Interviewer: The target is the TnpV protein from Eubacteriales, or possibly one domain of it, and the binder is an antibody Fv.

Target sequence: MGNPEENRNRTGKGTGEIPDLKLTARTDRFIGKYGRMREIYLREHEPVFYSRLVLDEKIYPYLIETEQKVQERMDHILPELMEEAGIQEGGKYSNSTDWIERMEKLRRAAEKQAVRELVYC

Starting antibody: VH: QVQLQQSGPRLVRPSQTLSLTCAISGDSVSTRGNAWSWIRQSPSRGLEWLGRTDYKTRWFNDYAVSVKSRITVNPDTSRNQFTLQLNSVTPEDTALYYCARSRERFDEDYFDYWGQGTLVTVSS VL: QSALTQPASVSGSPGQSITISCTGTSSDVGNLNDVSWYQQHPDKAPKVLLYDVSKRPSGVSSRFSGSKSGNTASLTISGLQAEDQADYHCSSEARMGTLVFGGGTKLTVL

Co-folded model of the target and the binder:
Amino acid sequence: MGNPEENRNRTGKGTGEIPDLKLTARTDRFIGKYGRMREIYLREHEPVFYSRLVLDEKIYPYLIETEQKVQERMDHILPELMEEAGIQEGGKYSNSTDWIERMEKLRRAAEKQAVRELVYC
Amino acid sequence: QVQLQQSGPRLVRPSQTLSLTCAISGDSVSTRGNAWSWIRQSPSRGLEWLGRTDYKTRWFNDYAVSVKSRITVNPDTSRNQFTLQLNSVTPEDTALYYCARSRERFDEDYFDYWGQGTLVTVSS
Amino acid sequence: QSALTQPASVSGSPGQSITISCTGTSSDVGNLNDVSWYQQHPDKAPKVLLYDVSKRPSGVSSRFSGSKSGNTASLTISGLQAEDQADYHCSSEARMGTLVFGGGTKLTVL
């Protein structure tokens, strides 16, 4: 079970204004793939900011928030990519191998864009 | 119909900056869904993708880890071209350099047009 | 070193079929569903043959086909012809936003 009280909203990088968010219906909050990627990036490219987060004991909430922002961004991008590709969820092709492959490609494209915007910045 | 025409010096001294230009006709460097890459080829390493620039909501760049500290790929919308700058070159940067277009649309993500190639020798 | 491994050379006779492999050998490459294949004749730029494993761009002969099983993609050339003698390269996304090529395969038609 994740730490639900680590879902803190931030106004910016290292500002210190982190709203205290109460327990939500989700209890499995976690750093995840994108939070781990962000940590690696920060250690390599923003070491002062990373060290500040660690020393202030804010690193885990920050990485959890990053994971959530990437997930939310992907959810926003994917419908746009589907429209551009002419693919509809639940359409007459939704069960075919081709549809499944195309949807996987769109999800990877959404992931790539979200990571460029939110992880490698 | 789309053509990529490369230009730039063929001899560069060690420690200097390698600069190449790829002029585009039949397309625009800022066309959404197209990406513009530099790829080099040498006998010891084969084809090696170096980096790319593409326009979506803004300009993005991606670079191979092996050259990330030394490379810049820049679009030039006014001249409809893009450039490679590779700093601090050594003889190991001697290679045949290509520019190439890829269509990063869902159905056509491959290098469909290539420049003619420029053999760059890094030597004193 | 390349995250995609190809045999250095393959050979075949006119009329035969040959297959060139491209194997992901690093955790940096994914499932190879985006693998592309390029043909390169001497002193020429590469030319795309296949993308997304098996899709052919317009104008590419149906003698070129592709498949994938596990971490290995394959290019198959049927009805081998003299003009097929060339270098063949595979490529795939390595990390988010980056690409790698295989080491290349020299095809000799005997």

What is the site like?

Designer: It is mostly helical and highly charged. Numbering each chain sequentially, the target offers basic Lys105, Arg108, Lys112 and Arg116, acidic residues including Glu84 and Glu117, nonpolar Leu81 and Leu106, and Tyr120 in a loop. All structures here are computed, and every statement about binding is a prediction drawn from them, not a measurement.

Interviewer: We compare each variant with the reference, the best design so far. What do heavy-chain D54W and F60Y do together in CDR-H2?

Designer: The pair is predicted to be deleterious. In the reference, heavy-chain Asp54 forms a salt bridge with target Arg116, and heavy-chain Phe60 rests against target Gln113, Arg116 and Glu117. The variant cannot be placed reliably. Two larger side chains may crowd this patch, but neither can be blamed individually.

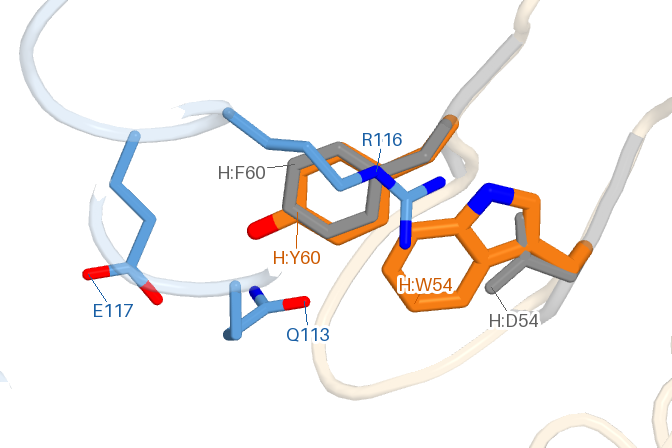
Heavy-chain D54W and F60Y are overlaid on the reference pose near target Gln113, Arg116 and Glu117, with old side chains gray, new ones orange and target residues blue. Throughout, dashed lines are the polar contacts of just the one model drawn; the text follows the consensus of the predictions, so the two can differ.

Interviewer: And light-chain D52S, in CDR-L2?

Designer: That variant is less likely to bind, by the model. The aspartate lies against target Lys105 and pairs with its charge. Serine's contacts are uncertain, but it is uncharged, so losing the salt bridge is a plausible cause.

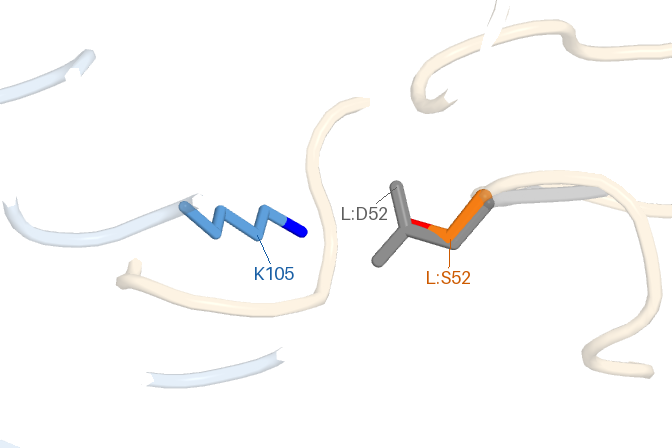
Light-chain D52S is overlaid on the reference pose beside target Lys105.

Interviewer: What about heavy-chain R58L, in CDR-H2?

Designer: It is a predicted loss. The arginine only grazes target Arg116, and the leucine variant has no dependable pose, so the contacts do not explain the result.

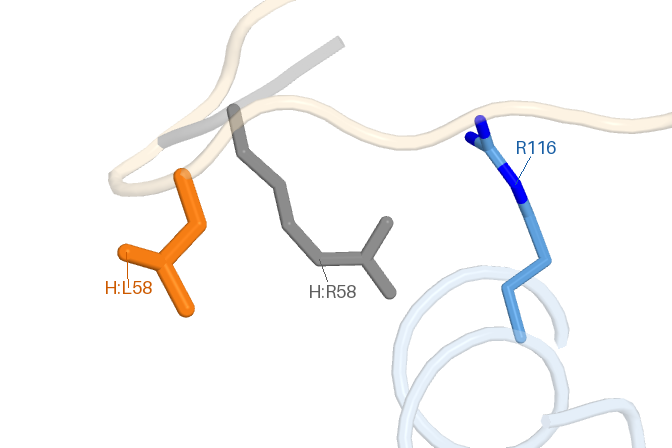
Heavy-chain R58L is shown with target Arg116.

Interviewer: How does light-chain D52L fare?

Designer: Leucine is predicted to be deleterious. Its placement is unresolved, though it cannot keep aspartate's salt bridge to target Lys105. With polar and hydrophobic replacements both disfavored, I infer that the negative charge matters.

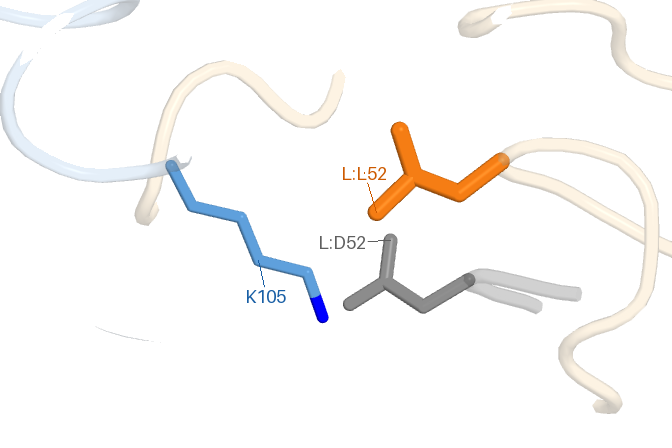
Light-chain D52L appears beside target Lys105.

Interviewer: Suppose heavy-chain R58S comes with heavy-chain D107T, in CDR-H3?

Designer: The model makes this variant less likely to bind, so the starting design remains the reference. There, heavy-chain Asp107 forms a salt bridge with target Arg102, while heavy-chain Arg58 hardly reaches target Arg116. No trustworthy pose emerges for the variant. Given R58L, losing the arginine might suffice, but the two effects cannot be separated.

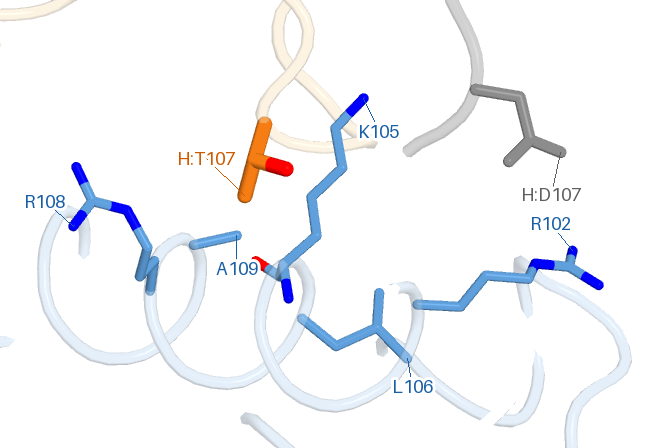
Heavy-chain D107T is overlaid on the reference pose among target Arg102, Lys105, Leu106, Arg108 and Ala109.

Interviewer: What happens with heavy-chain K56L and N61S, both in CDR-H2?

Designer: Together they give a predicted gain and are carried into the new reference. Heavy-chain Lys56 touches target Gln113 but brings a positive charge near target Arg116. Leucine keeps the contact without that charge. Heavy-chain Asn61 brushes the same arginine, whereas serine has no consistent target contact.

The pose also shifts. Heavy-chain Thr57 and Lys68 gain hydrogen bonds to target Glu117 and His45, respectively, and heavy-chain Arg105 settles against target Leu81, while light-chain Asp52 loses its packing against target Lys105. Relief of repulsion may contribute, although neither substitution is seen alone.

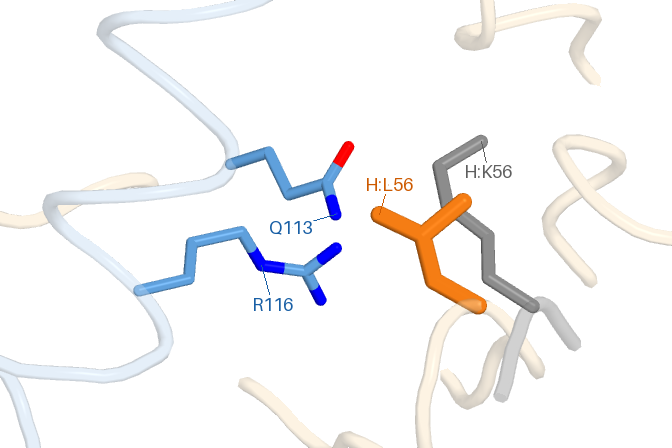
Heavy-chain K56L is shown with target Gln113 and Arg116.

Interviewer: On that background, what does heavy-chain D54I do?

Designer: It is predicted to be beneficial, and it joins the reference. The salt bridge to target Arg116 gives way to packing against that residue, and light-chain Lys55 gains a salt bridge to target Glu101. Arginine has a hydrocarbon stem as well as a charged tip, so it can accept a nonpolar neighbor. Isoleucine may fit where tryptophan is too bulky, though D54W comes with another substitution and a different background.

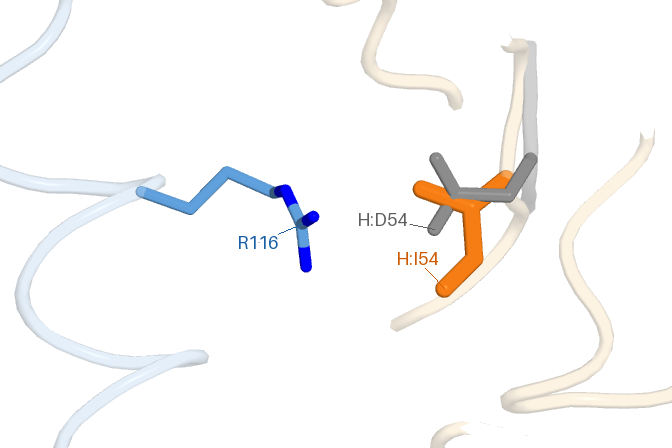
Heavy-chain D54I appears beside target Arg116.

Interviewer: And heavy-chain D107N?

Designer: It is predicted to be neutral, so aspartate stays. In the current reference, that aspartate forms salt bridges with target Lys105 and Lys112. Asparagine hydrogen-bonds to Lys112 instead, keeping the backbone hydrogen bond to Lys105 and the packing against Lys105 and Ala109, though not Arg108. Elsewhere, light-chain Lys55 and Arg95 lose salt bridges and light-chain Met96 changes neighbors. Polar contact seems able to stand in for charge here.

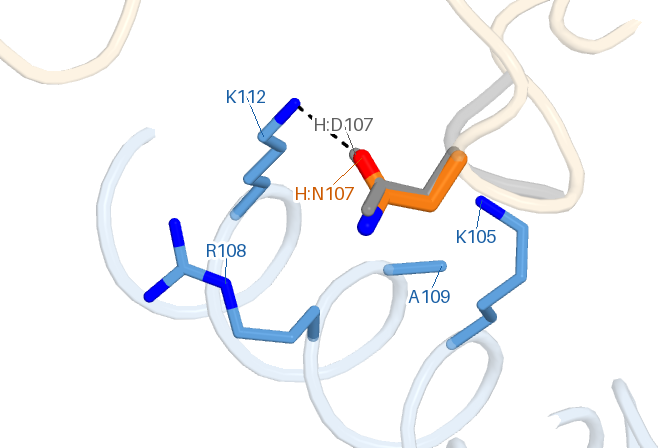
Heavy-chain D107N is shown among target Lys105, Arg108, Ala109 and Lys112.

Interviewer: What about light-chain G97L, in CDR-L3?

Designer: This variant is more likely to bind, by the model, and becomes the reference. Glycine scarcely reaches target Tyr120, while leucine nestles against target Lys112, Arg116 and Tyr120. It probably fills vacant space between the aromatic ring and the stems of the basic residues.

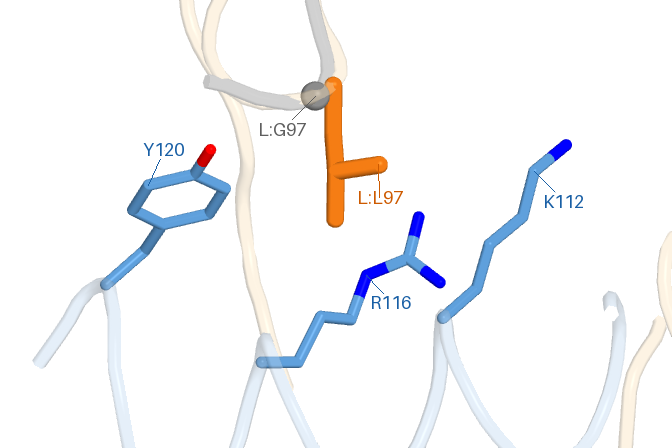
Light-chain G97L appears with target Lys112, Arg116 and Tyr120.

Interviewer: How does heavy-chain F60E compare?

Designer: The prediction is essentially unchanged, and phenylalanine is retained. Its ring contacts target Arg116 and Glu117, whereas glutamate contacts only Arg116, without a salt bridge. Heavy-chain Thr57 gains hydrogen bonds to target Arg73 and Gln113, which may offset the lost packing.

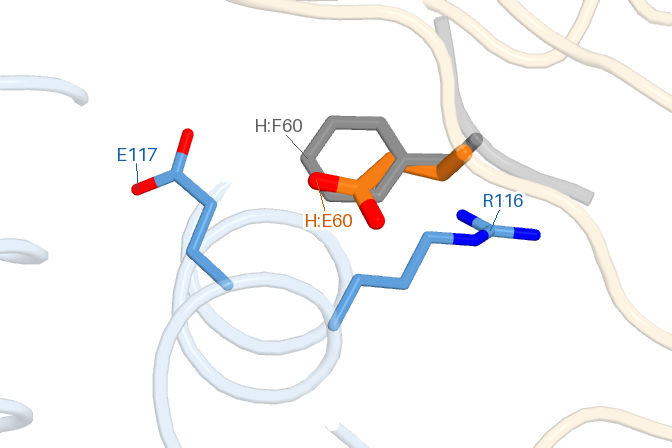
Heavy-chain F60E is shown beside target Arg116 and Glu117.

Interviewer: And the shorter acid, heavy-chain F60D?

Designer: That is also predicted to be neutral and is not adopted. Aspartate keeps the contact with target Arg116 and gives up Glu117. Heavy-chain Arg32 gains a salt bridge to target Glu80, while heavy-chain Glu104 loses its bridge to target Arg116. The aromatic ring appears dispensable in this background.

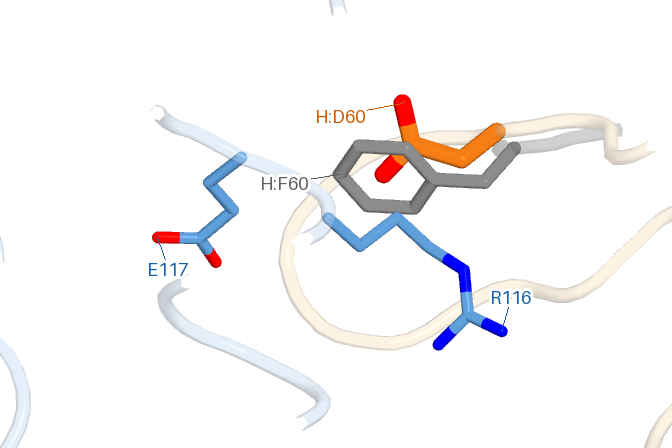
Heavy-chain F60D is shown beside target Arg116 and Glu117.

Interviewer: What does light-chain D52E do?

Designer: It brings neither a predicted gain nor a loss, so the reference stands. Glutamate preserves the salt bridge to target Lys105 but approaches the like charge of target Glu101. Meanwhile, heavy-chain Glu108 gains packing and a salt bridge with target Lys105, and heavy-chain Arg32 pairs with target Glu80. Set beside serine and leucine, this suggests that charge matters more than length.

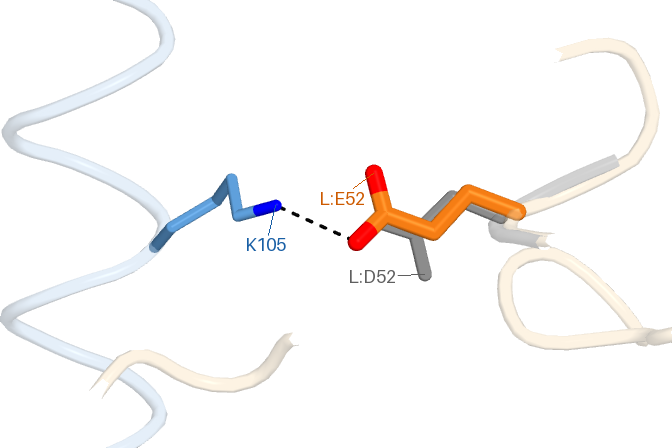
Light-chain D52E appears with target Lys105.

Interviewer: And light-chain L97D?

Designer: It is predicted to be deleterious, so leucine stays. Packing against target Lys112, Arg116 and Tyr120 dwindles to a faint touch on Tyr120, although heavy-chain Thr57 gains packing against target Glu117. Despite its basic neighbors, this position seems to need nonpolar bulk more than an opposite charge.

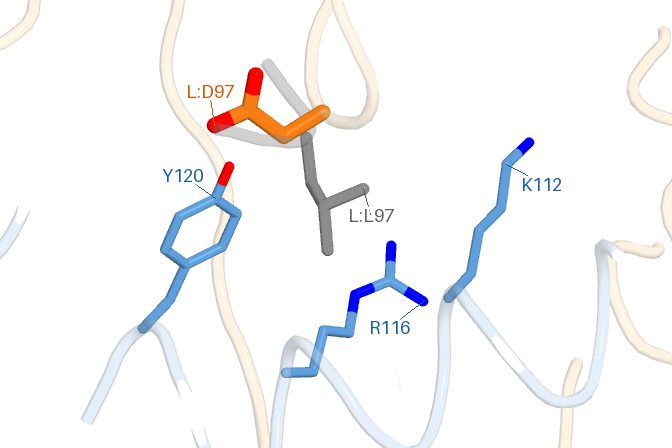
Light-chain L97D is shown with target Lys112, Arg116 and Tyr120.

Interviewer: What follows from light-chain E93M, in CDR-L3?

Designer: The variant is about as likely to bind, by the model, and is not carried forward. Glutamate, paired with target Arg108 at the start, forms a salt bridge with target Lys112 in this reference. Methionine lies against that lysine instead, apparently an even trade of charge pairing for packing.

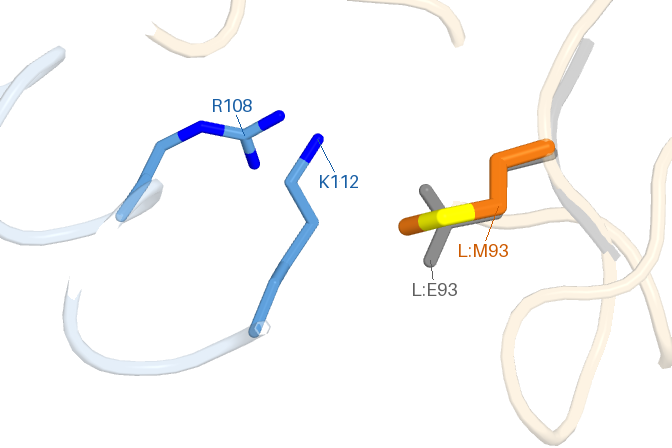
Light-chain E93M appears beside target Arg108 and Lys112.

Interviewer: How about heavy-chain D107Q?

Designer: It is predicted to be neutral, leaving the reference unchanged. Aspartate's salt bridges, now to target Lys105, Arg108 and Lys112, disappear. Glutamine keeps the backbone hydrogen bond and the packing, adds contact with target Ala109, and hydrogen-bonds to Lys112. Heavy-chain Arg32 also pairs with target Glu80. As with asparagine, an amide seems sufficient.

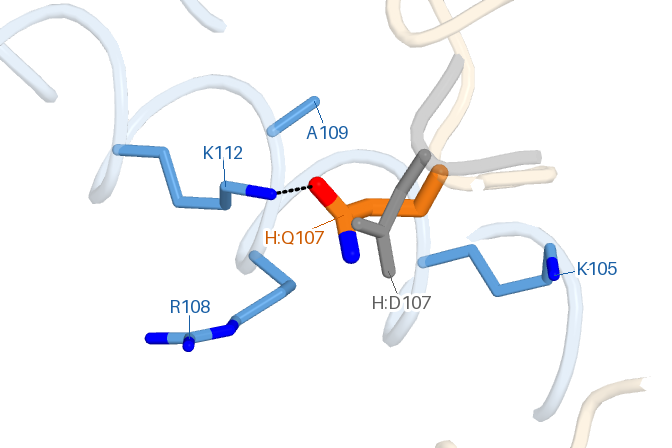
Heavy-chain D107Q is shown among target Lys105, Arg108, Ala109 and Lys112.

Interviewer: Which design ranks highest overall?

Designer: The one carrying heavy-chain D54I, K56L and N61S with light-chain G97L. By the model, it is far more likely to bind than the starting design, and its interface is predicted with confidence.

Its sequence is: VH: QVQLQQSGPRLVRPSQTLSLTCAISGDSVSTRGNAWSWIRQSPSRGLEWLGRTIYLTRWFSDYAVSVKSRITVNPDTSRNQFTLQLNSVTPEDTALYYCARSRERFDEDYFDYWGQGTLVTVSS VL: QSALTQPASVSGSPGQSITISCTGTSSDVGNLNDVSWYQQHPDKAPKVLLYDVSKRPSGVSSRFSGSKSGNTASLTISGLQAEDQADYHCSSEARMLTLVFGGGTKLTVL

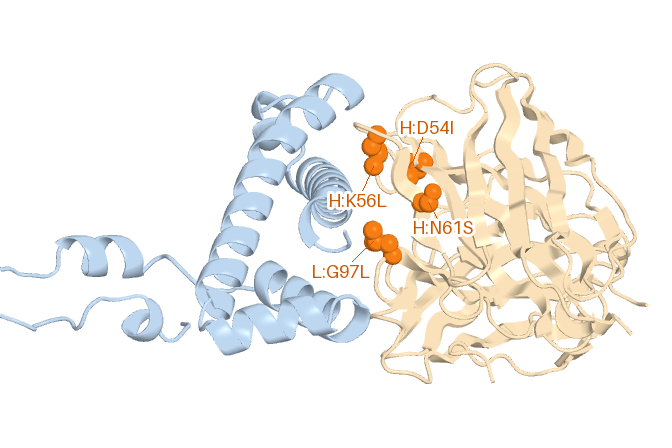
The whole final complex is shown with the target pale blue, the binder pale orange and the side chains that differ from the start as orange spheres.

Interviewer: What does this target want from a binder?

Designer: The predictions favor nonpolar packing against its long polar side chains, supported by charge pairing. Aliphatic residues suit heavy-chain position 54, against target Arg116, and light-chain position 97, against target Lys112, Arg116 and Tyr120. Heavy-chain Leu56, against target Gln113, is favored in combination with heavy-chain Ser61. Light-chain position 52 is best kept acidic, facing target Lys105.

Heavy-chain Phe106 covers target Leu81, Ala85 and Leu106, and light-chain Met96 meets the patch around target Tyr41, though no variant tests either. There is latitude at heavy-chain position 107 for aspartate or an amide, at heavy-chain position 60 for phenylalanine or an acid, and at light-chain position 93 for glutamate or methionine.

The predictions disfavor removing the charge at light-chain position 52, putting aspartate at light-chain position 97, replacing heavy-chain Arg58, and combining heavy-chain Trp54 with Tyr60. A positive charge at heavy-chain position 56, close to target Arg116, is probably also best avoided.